Scientist: The target is a bacterial YCII-related domain-containing protein: MFVISLTYRVPLDQVEQHFADHMAWVERHYAEGRFLASGRKVPRTGGVILAVGADREEIEAIVAEDPFVLAAVADVGITELQVTRTSPGLEALKG

The starting binder is an antibody Fv, numbered sequentially along each chain: VH: QVQLVQSGAEVKKPGASVKVSCKAFGYTFTYHAIHWVRQAPGQGLEWVGWIIPRDGETNYAQKFQGRVTMTRDTSISTAYMELSRLRSDDTAVYYCARLSLIKFRLDIWGQGTMVTVSS VL: DIQMTQSPSSVSASVGDRVTIACRASESNSYDLNWYQQRPGKAPQLLIYAVDNLESGVPSRFSGSGSGTDFTLTINSLQPEDFATYYCQQRYSYTTTFGGGTKLEIK

A model of the two together, with the target as the first chain:
Amino acid sequence: MFVISLTYRVPLDQVEQHFADHMAWVERHYAEGRFLASGRKVPRTGGVILAVGADREEIEAIVAEDPFVLAAVADVGITELQVTRTSPGLEALKG
Amino acid sequence: QVQLVQSGAEVKKPGASVKVSCKAFGYTFTYHAIHWVRQAPGQGLEWVGWIIPRDGETNYAQKFQGRVTMTRDTSISTAYMELSRLRSDDTAVYYCARLSLIKFRLDIWGQGTMVTVSS
Amino acid sequence: DIQMTQSPSSVSASVGDRVTIACRASESNSYDLNWYQQRPGKAPQLLIYAVDNLESGVPSRFSGSGSGTDFTLTINSLQPEDFATYYCQQRYSYTTTFGGGTKLEIK
């Protein structure tokens, strides 16, 4: 499992110019089963995406095509997590 | 080893077109954008554009819009740049370079292709 | 588009000297500021990425610094193989831009 952290590098109004394209990218990877969950950081300095079903190189290639990354409005950090414990009902995340 | 190998030197007349190839070795070609950068004799580096090999999406510098076409053939891990309506100031070495996946940088460069435009 | 201004356009120095090359961006959006070395007749090679990170295999005598619009490349204890032209590079929106280059001549 991967934790994808996006941190805005420009003012929010410049990031918002790319929001529609970014959301299209997000929805495509939900549809492909790569993205499990995502949301805004609090405070609103970026976003986080939880990704599954791929190796690290594939996740990095997917993230490199994010419109926010292509337009240089966000920085990306990727943490690989080997899930060893879960709440009941989430055992399929264990790897 | 990871490398980019480009096609050989070309001599063209004004008004012609040129197509330069860039073959990738040692990595997953569809994962990395390919940038094209040119350098006129005695001059600096000038960015031409990029292509995303997975789906063929491109972005061109405004100066080349309408004259440059970037394509790829994923079955042979090869990117192409075609420049049309050549003029003498298009004489340059044309480089392909691979974009890294993280911390955006051009980490692998081809050897360059000299294109000479003369009458 | 972002414009990148390098200074000086050329510099002469001796082996063992410390050399500093400046790069100024027209806009403050410089988290991907990179430095490339190009030896005569060769393709450019990446030296430094994201302002201050050395690419693998690059000697520790090279360093980068800066923030905002102002960045520097420093070469400590200049070696004969450091004779080259140096380019800064930044991206903005979907595009990328190189500085005009600084030619380093070793006496």

Where do they meet?

Colleague: At a largely helical site, where target Glu57, Glu58, Glu60 and Glu65 lead into nonpolar Val69, Leu70 and Ala71. The target also presents His18, Arg9 on a loop and Asp75 on a strand. Every structure and binding outcome here is computed rather than measured.

Scientist: The first design combines heavy D55T, heavy L101R and light Y31K. Heavy Asp55 sits near target Glu65, heavy Leu101 rests against target Glu60 and Ala61, and light Tyr31 against target Arg9. True or false: predicted binding strengthens.

Colleague: True, it improves, and this becomes the running best. Heavy Arg101, in CDR-H3, keeps the leucine's contacts and forms salt bridges with target Glu57 and Glu60. Heavy Thr55 only grazes target Glu65, as light Lys31 does target Arg9. Adding positive charge and removing an acid plausibly suits these glutamates, though no substitution is isolated.

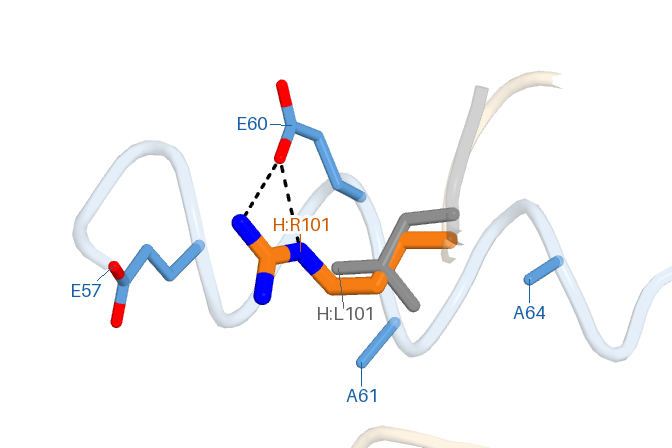
Heavy L101R with target Glu57, Glu60, Ala61 and Ala64, showing the old side chain in gray, the new in orange and the target's residues in blue. Throughout, dashed lines are the polar contacts of just the one model drawn; only those that persist from model to model count as bonds in the text.

Scientist: Next come heavy I34M, heavy I102L and light V51L. Only heavy Ile102 has a steady contact, with target Glu60. Do they weaken or strengthen the modelled grip?

Colleague: They strengthen it, and all are carried forward. Heavy Leu102 still lies against target Glu60, and the other two make no lasting contact. Elsewhere, light Lys31 gains a salt bridge to target Asp75, so the loops may be settling differently.

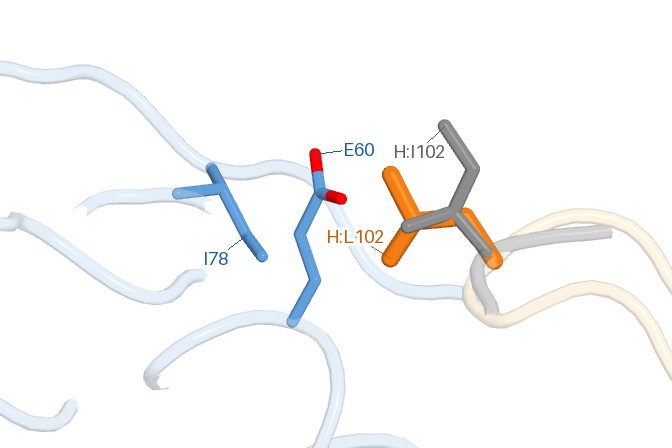
Heavy I102L with target Glu60 and Ile78.

Scientist: I'm deciding whether to order heavy E57K. The antibody's own Glu57, in CDR-H2, has no stable target contact. Is predicted binding better or worse than the running best's?

Colleague: Far worse, with no reliable placement on the target. The contacts don't explain it. Perhaps this acid supports the antibody's own loop arrangement.

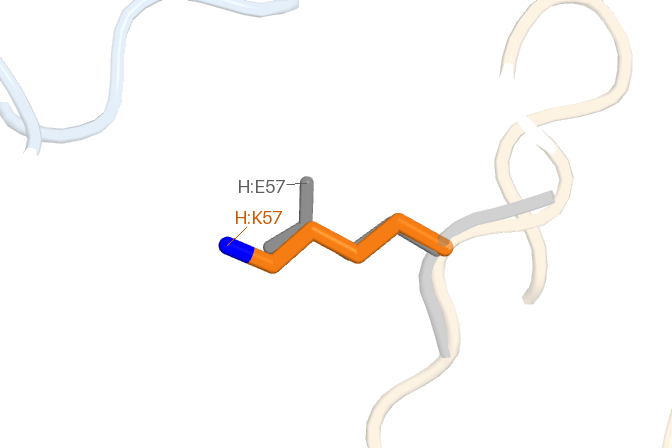
Heavy E57K, laid onto the earlier design's pose.

Scientist: Heavy Thr30, in CDR-H1, brushes target Glu65. Categorise the prediction for heavy T30Y: affinity-enhancing, reducing or neutral.

Colleague: Affinity-reducing in the model. The tyrosine finds no steady partner, so its extra bulk apparently buys nothing, though losing so faint a contact hardly explains the drop.

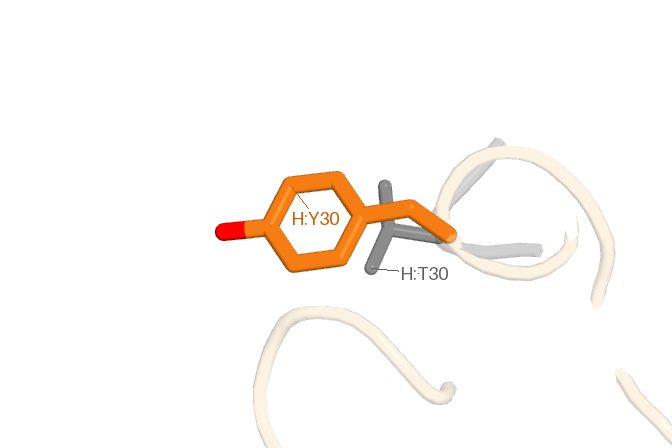
Heavy T30Y in CDR-H1.

Scientist: Heavy Leu99, in CDR-H3, makes no consistent target contact. I'm curious whether heavy L99Q leaves the target bound more firmly in the prediction.

Colleague: Yes, more firmly, making this the running best. The glutamine has no consistent contact either, but heavy Leu102 now reaches target Ile78, while light Asn29 loses a hydrogen bond to target Arg9. The benefit may be indirect, through a shift in CDR-H3 that brings nonpolar side chains together.

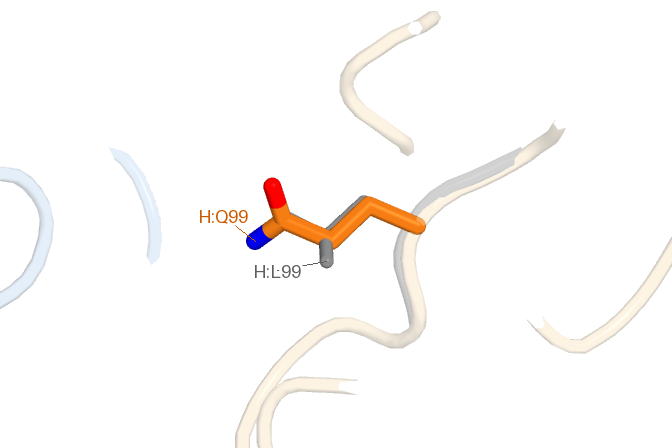
Heavy L99Q in CDR-H3.

Scientist: Now heavy E57D, light S30T and light Y94F. Heavy Glu57 has no steady partner, and light Ser30 hydrogen-bonds to target Arg9. Light Tyr94 hydrogen-bonds to target His18 and nestles against it, Leu70 and Ala71. True or false: computed binding strengthens.

Colleague: False; it is essentially unchanged, so the running best stays. Light Phe94 keeps the packing without the hydrogen bond, light Thr30 merely skims target Arg9, and heavy Asp57 remains uninvolved. The ring at light 94 probably matters more than its hydroxyl, although effects could be cancelling.

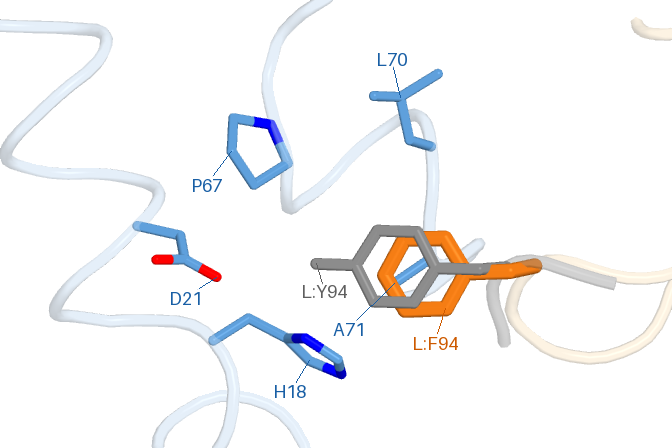
Light Y94F with target His18, Asp21, Pro67, Leu70 and Ala71.

Scientist: Take heavy E57Y, heavy L102H and light D32W. Heavy Glu57 lacks a regular contact, heavy Leu102 leans on target Glu60 and Ile78, and light Asp32 forms a salt bridge with target Arg9. Could you advise whether the predicted grip weakens or strengthens?

Colleague: It weakens greatly, leaving no trustworthy pose to read contacts from. Tryptophan cannot form that salt bridge, histidine is more polar than leucine, and heavy 57 again loses its acid. Any of these could contribute.

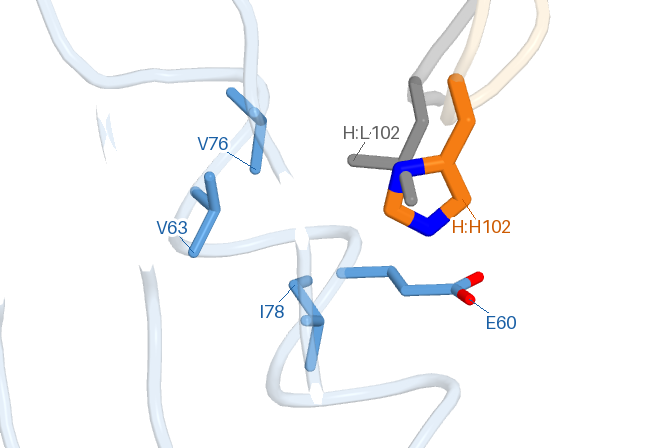
Heavy L102H, laid onto the earlier design's pose, with target Glu60, Val63, Val76 and Ile78.

Scientist: Light Asp52, in CDR-L2, has no lasting hold on the target. If I order light D52S, should I expect better or worse binding than the running best?

Colleague: Neither; predicted binding is about the same, and the aspartate stays. Serine doesn't engage the target either, so this charge seems to matter little.

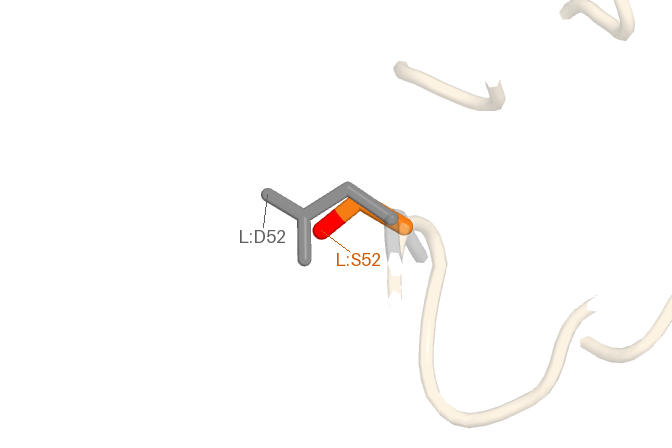
Light D52S in CDR-L2.

Scientist: Heavy Trp50, in CDR-H2, lies against target Leu70. How would you categorise the computed effect of heavy W50I on affinity?

Colleague: Affinity-reducing, as modelled. Isoleucine loses that contact. It is hydrophobic too, but probably too short to reach where the broad indole ring does.

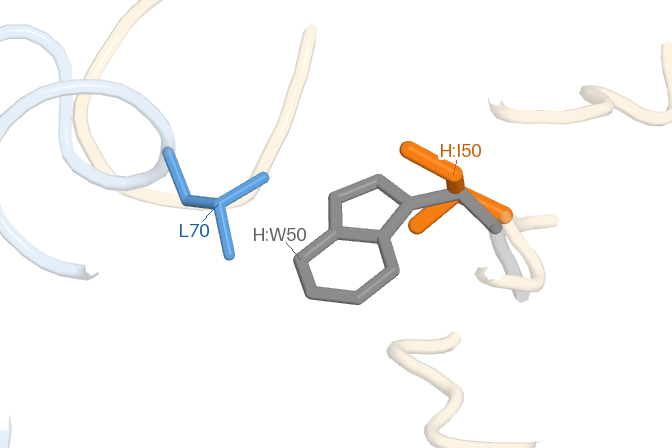
Heavy W50I with target Leu70.

Scientist: Consider heavy H32Y, heavy A33P and light S30D. Neither original heavy residue steadily touches the target, while light Ser30 hydrogen-bonds to target Arg9. I'd value your insight: is the target predicted to be held more firmly?

Colleague: No, less firmly. Light Asp30 does form a salt bridge with target Arg9, while heavy Tyr32 grazes target Glu57 and heavy Pro33 has no stable contact. Those contacts don't account for the loss. Proline might strain CDR-H1, but its effect isn't isolated.

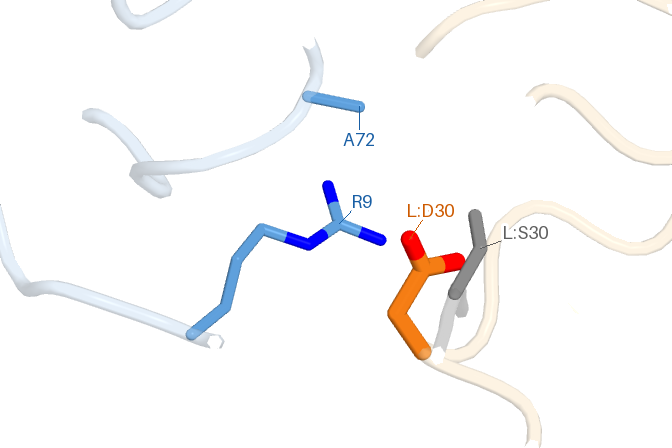
Light S30D with target Arg9 and Ala72.

Scientist: Next are heavy Y31R, heavy L102F and light S93F. Heavy Tyr31 covers target Glu57, Glu58 and Ala61; heavy Leu102 meets target Glu60 and Ile78; light Ser93 skims target His18 and Leu70 through Ala72. True or false: modelled binding strengthens.

Colleague: False; it gets much weaker, and no dependable pose emerges. The phenylalanines may crowd the interface, or arginine may miss the tyrosine's flat packing. Extra positive charge beside the glutamates doesn't rescue this combination.

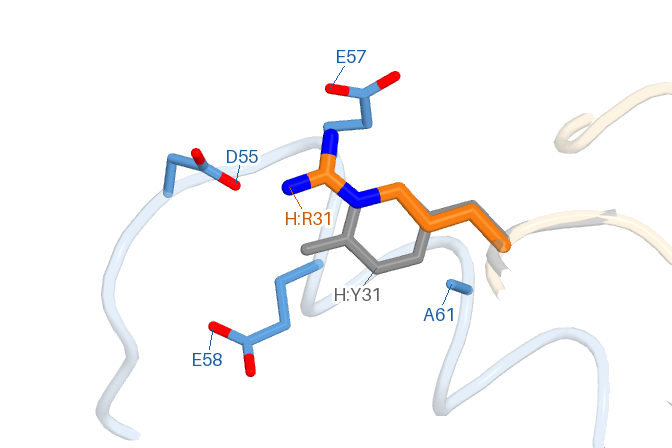
Heavy Y31R, laid onto the earlier design's pose, with target Asp55, Glu57, Glu58 and Ala61.

Scientist: What about heavy Y31F, light K31G and light S93K? Heavy Tyr31 and light Ser93 start with those same contacts, and light Lys31 pairs with target Asp75. Does the expected grip weaken or strengthen?

Colleague: It weakens. Heavy Phe31 preserves the ring's packing, light Lys93 brushes target Leu70 through Ala72, and light Arg91 gains a hydrogen bond to the backbone of target Leu70. But light Gly31 gives up the salt bridge and just grazes target Arg9, a plausible cost among several changes.

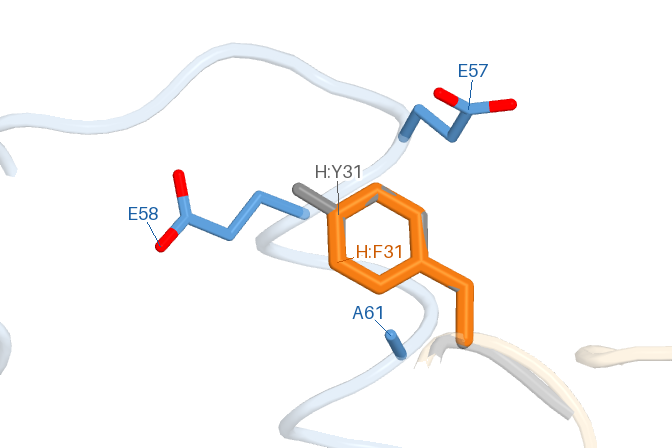
Heavy Y31F with target Glu57, Glu58 and Ala61.

Scientist: I'm weighing an order for heavy Y31F, heavy I52A and light S93D. Heavy Ile52 presses on target Glu65 and Leu70, and the other two start as before. Is predicted binding better or worse than the running best's?

Colleague: Worse; it drops. Heavy Phe31 again keeps its packing, but heavy Ala52 scarcely reaches target Glu65 and loses Leu70. Light Asp93 makes a backbone hydrogen bond with target Ala71. Light Tyr94 leaves target His18 for Pro67 and a backbone hydrogen bond with Leu70. Lost packing at heavy 52 may outweigh the gains, though heavy Y31F, shared with the previous design, cannot be cleared.

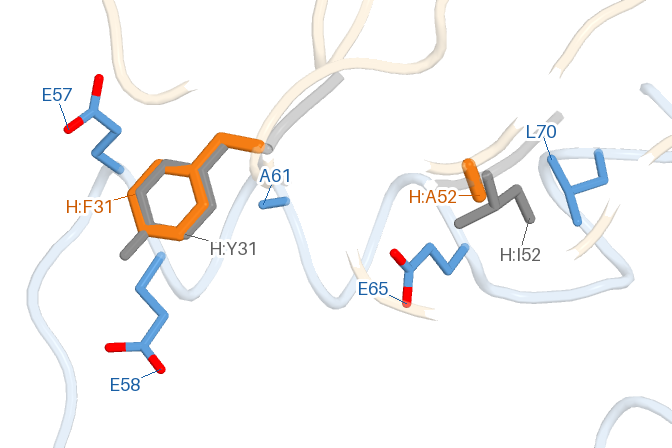
Heavy Y31F and I52A with target Glu57, Glu58, Ala61, Glu65 and Leu70.

Scientist: Now heavy R101G, heavy L102I and light S30N. Heavy Arg101 bridges to target Glu57 and Glu60, heavy Leu102 touches target Glu60 and Ile78, and light Ser30 hydrogen-bonds to target Arg9. Which category of predicted affinity fits?

Colleague: Strongly affinity-reducing in the model. Heavy Gly101 only brushes target Ala64, heavy Ile102 shifts onto target Val63, Ala64 and Val76, and light Asn30 hardly meets target Arg9. Losing the arginine's salt bridges is the likeliest cause, and glycine may also loosen the loop.

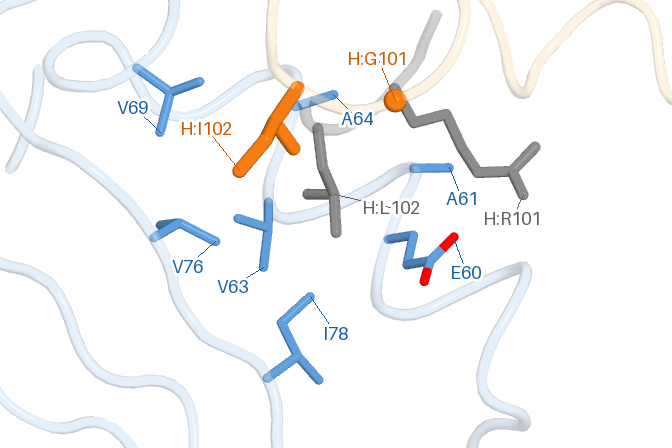
Heavy L102I and R101G with target Glu60, Ala61, Val63, Ala64, Val69, Val76 and Ile78.

Scientist: Take heavy T30I, heavy H32Y and light S30E. Heavy Thr30 grazes target Glu65, heavy His32 has no steady partner, and light Ser30 has its bond to target Arg9. I'm curious whether the computed hold is firmer than the running best's.

Colleague: No, about as firm, so none is kept. Heavy Ile30 and Tyr32 lightly touch target Glu65 and Glu57 respectively, and light Glu30 has no lasting contact. The serine's hydrogen bond again looks dispensable.

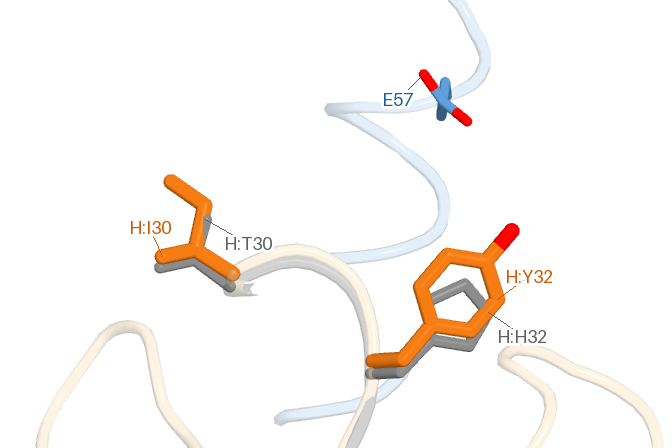
Heavy T30I and H32Y with target Glu57.

Scientist: Consider heavy T55E, heavy R101I and light S30N. Heavy Thr55 skims target Glu65, heavy Arg101 pairs with target Glu57 and Glu60, and light Ser30 bonds to target Arg9. True or false: predicted binding strengthens.

Colleague: False; it gets far weaker. Heavy Ile101 still touches those glutamates but cannot pair with their charges. Heavy Glu55 gains a salt bridge to target Arg28 while placing an acid beside target Glu65. Light Asn30 makes a backbone hydrogen bond with target Arg9, and heavy Leu102 loses target Ile78. Packing alone seems a poor replacement for the arginine's charge, though the other substitutions may contribute.

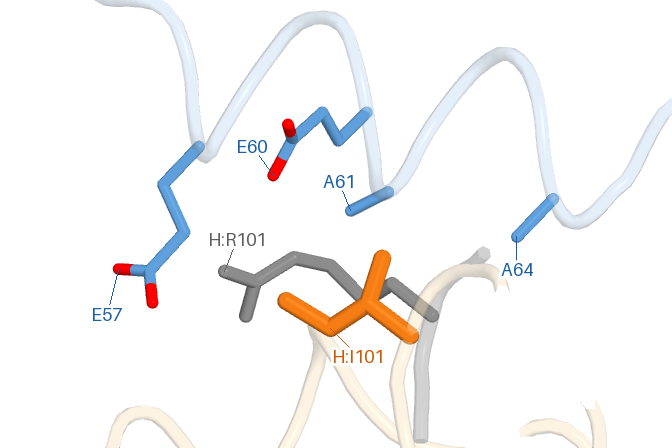
Heavy R101I with target Glu57, Glu60, Ala61 and Ala64.

Scientist: Which design comes out best overall?

Colleague: The one carrying heavy I34M, D55T, L99Q, L101R and I102L with light Y31K and V51L. It is predicted to bind far better than the start, with a confidently modelled interface: VH: QVQLVQSGAEVKKPGASVKVSCKAFGYTFTYHAMHWVRQAPGQGLEWVGWIIPRTGETNYAQKFQGRVTMTRDTSISTAYMELSRLRSDDTAVYYCARQSRLKFRLDIWGQGTMVTVSS VL: DIQMTQSPSSVSASVGDRVTIACRASESNSKDLNWYQQRPGKAPQLLIYALDNLESGVPSRFSGSGSGTDFTLTINSLQPEDFATYYCQQRYSYTTTFGGGTKLEIK

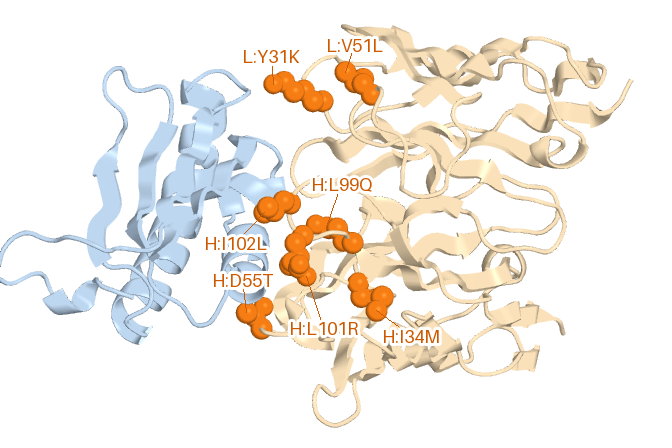
The whole final complex, with the target pale blue, the binder pale orange and side chains that differ from the start as orange spheres.

Scientist: So what does this target want from a binder?

Colleague: The predictions favor well-placed opposite charges: heavy Arg101 at target Glu57 and Glu60, heavy Arg54 at target Glu65, light Lys31 at target Asp75, and light Asp32 at target Arg9. They also favor substantial packing side chains: heavy Trp50 and Ile52 around target Leu70, an aromatic ring at light 94 beside target His18, heavy Tyr31 over target Ala61, and heavy Leu102 against target Ile78, apparently helped by glutamine at heavy 99. Light Arg91 adds a hydrogen bond to the backbone of target Val69.

They disfavor isoleucine at heavy 50, tyrosine at heavy 30 and lysine at heavy 57, where an acid seems worth keeping despite its lack of steady target contact. Less certainly, because the evidence comes from combined substitutions, they argue against removing the charges at heavy 101, light 31 or light 32, shrinking heavy 52, or putting an acid at heavy 55.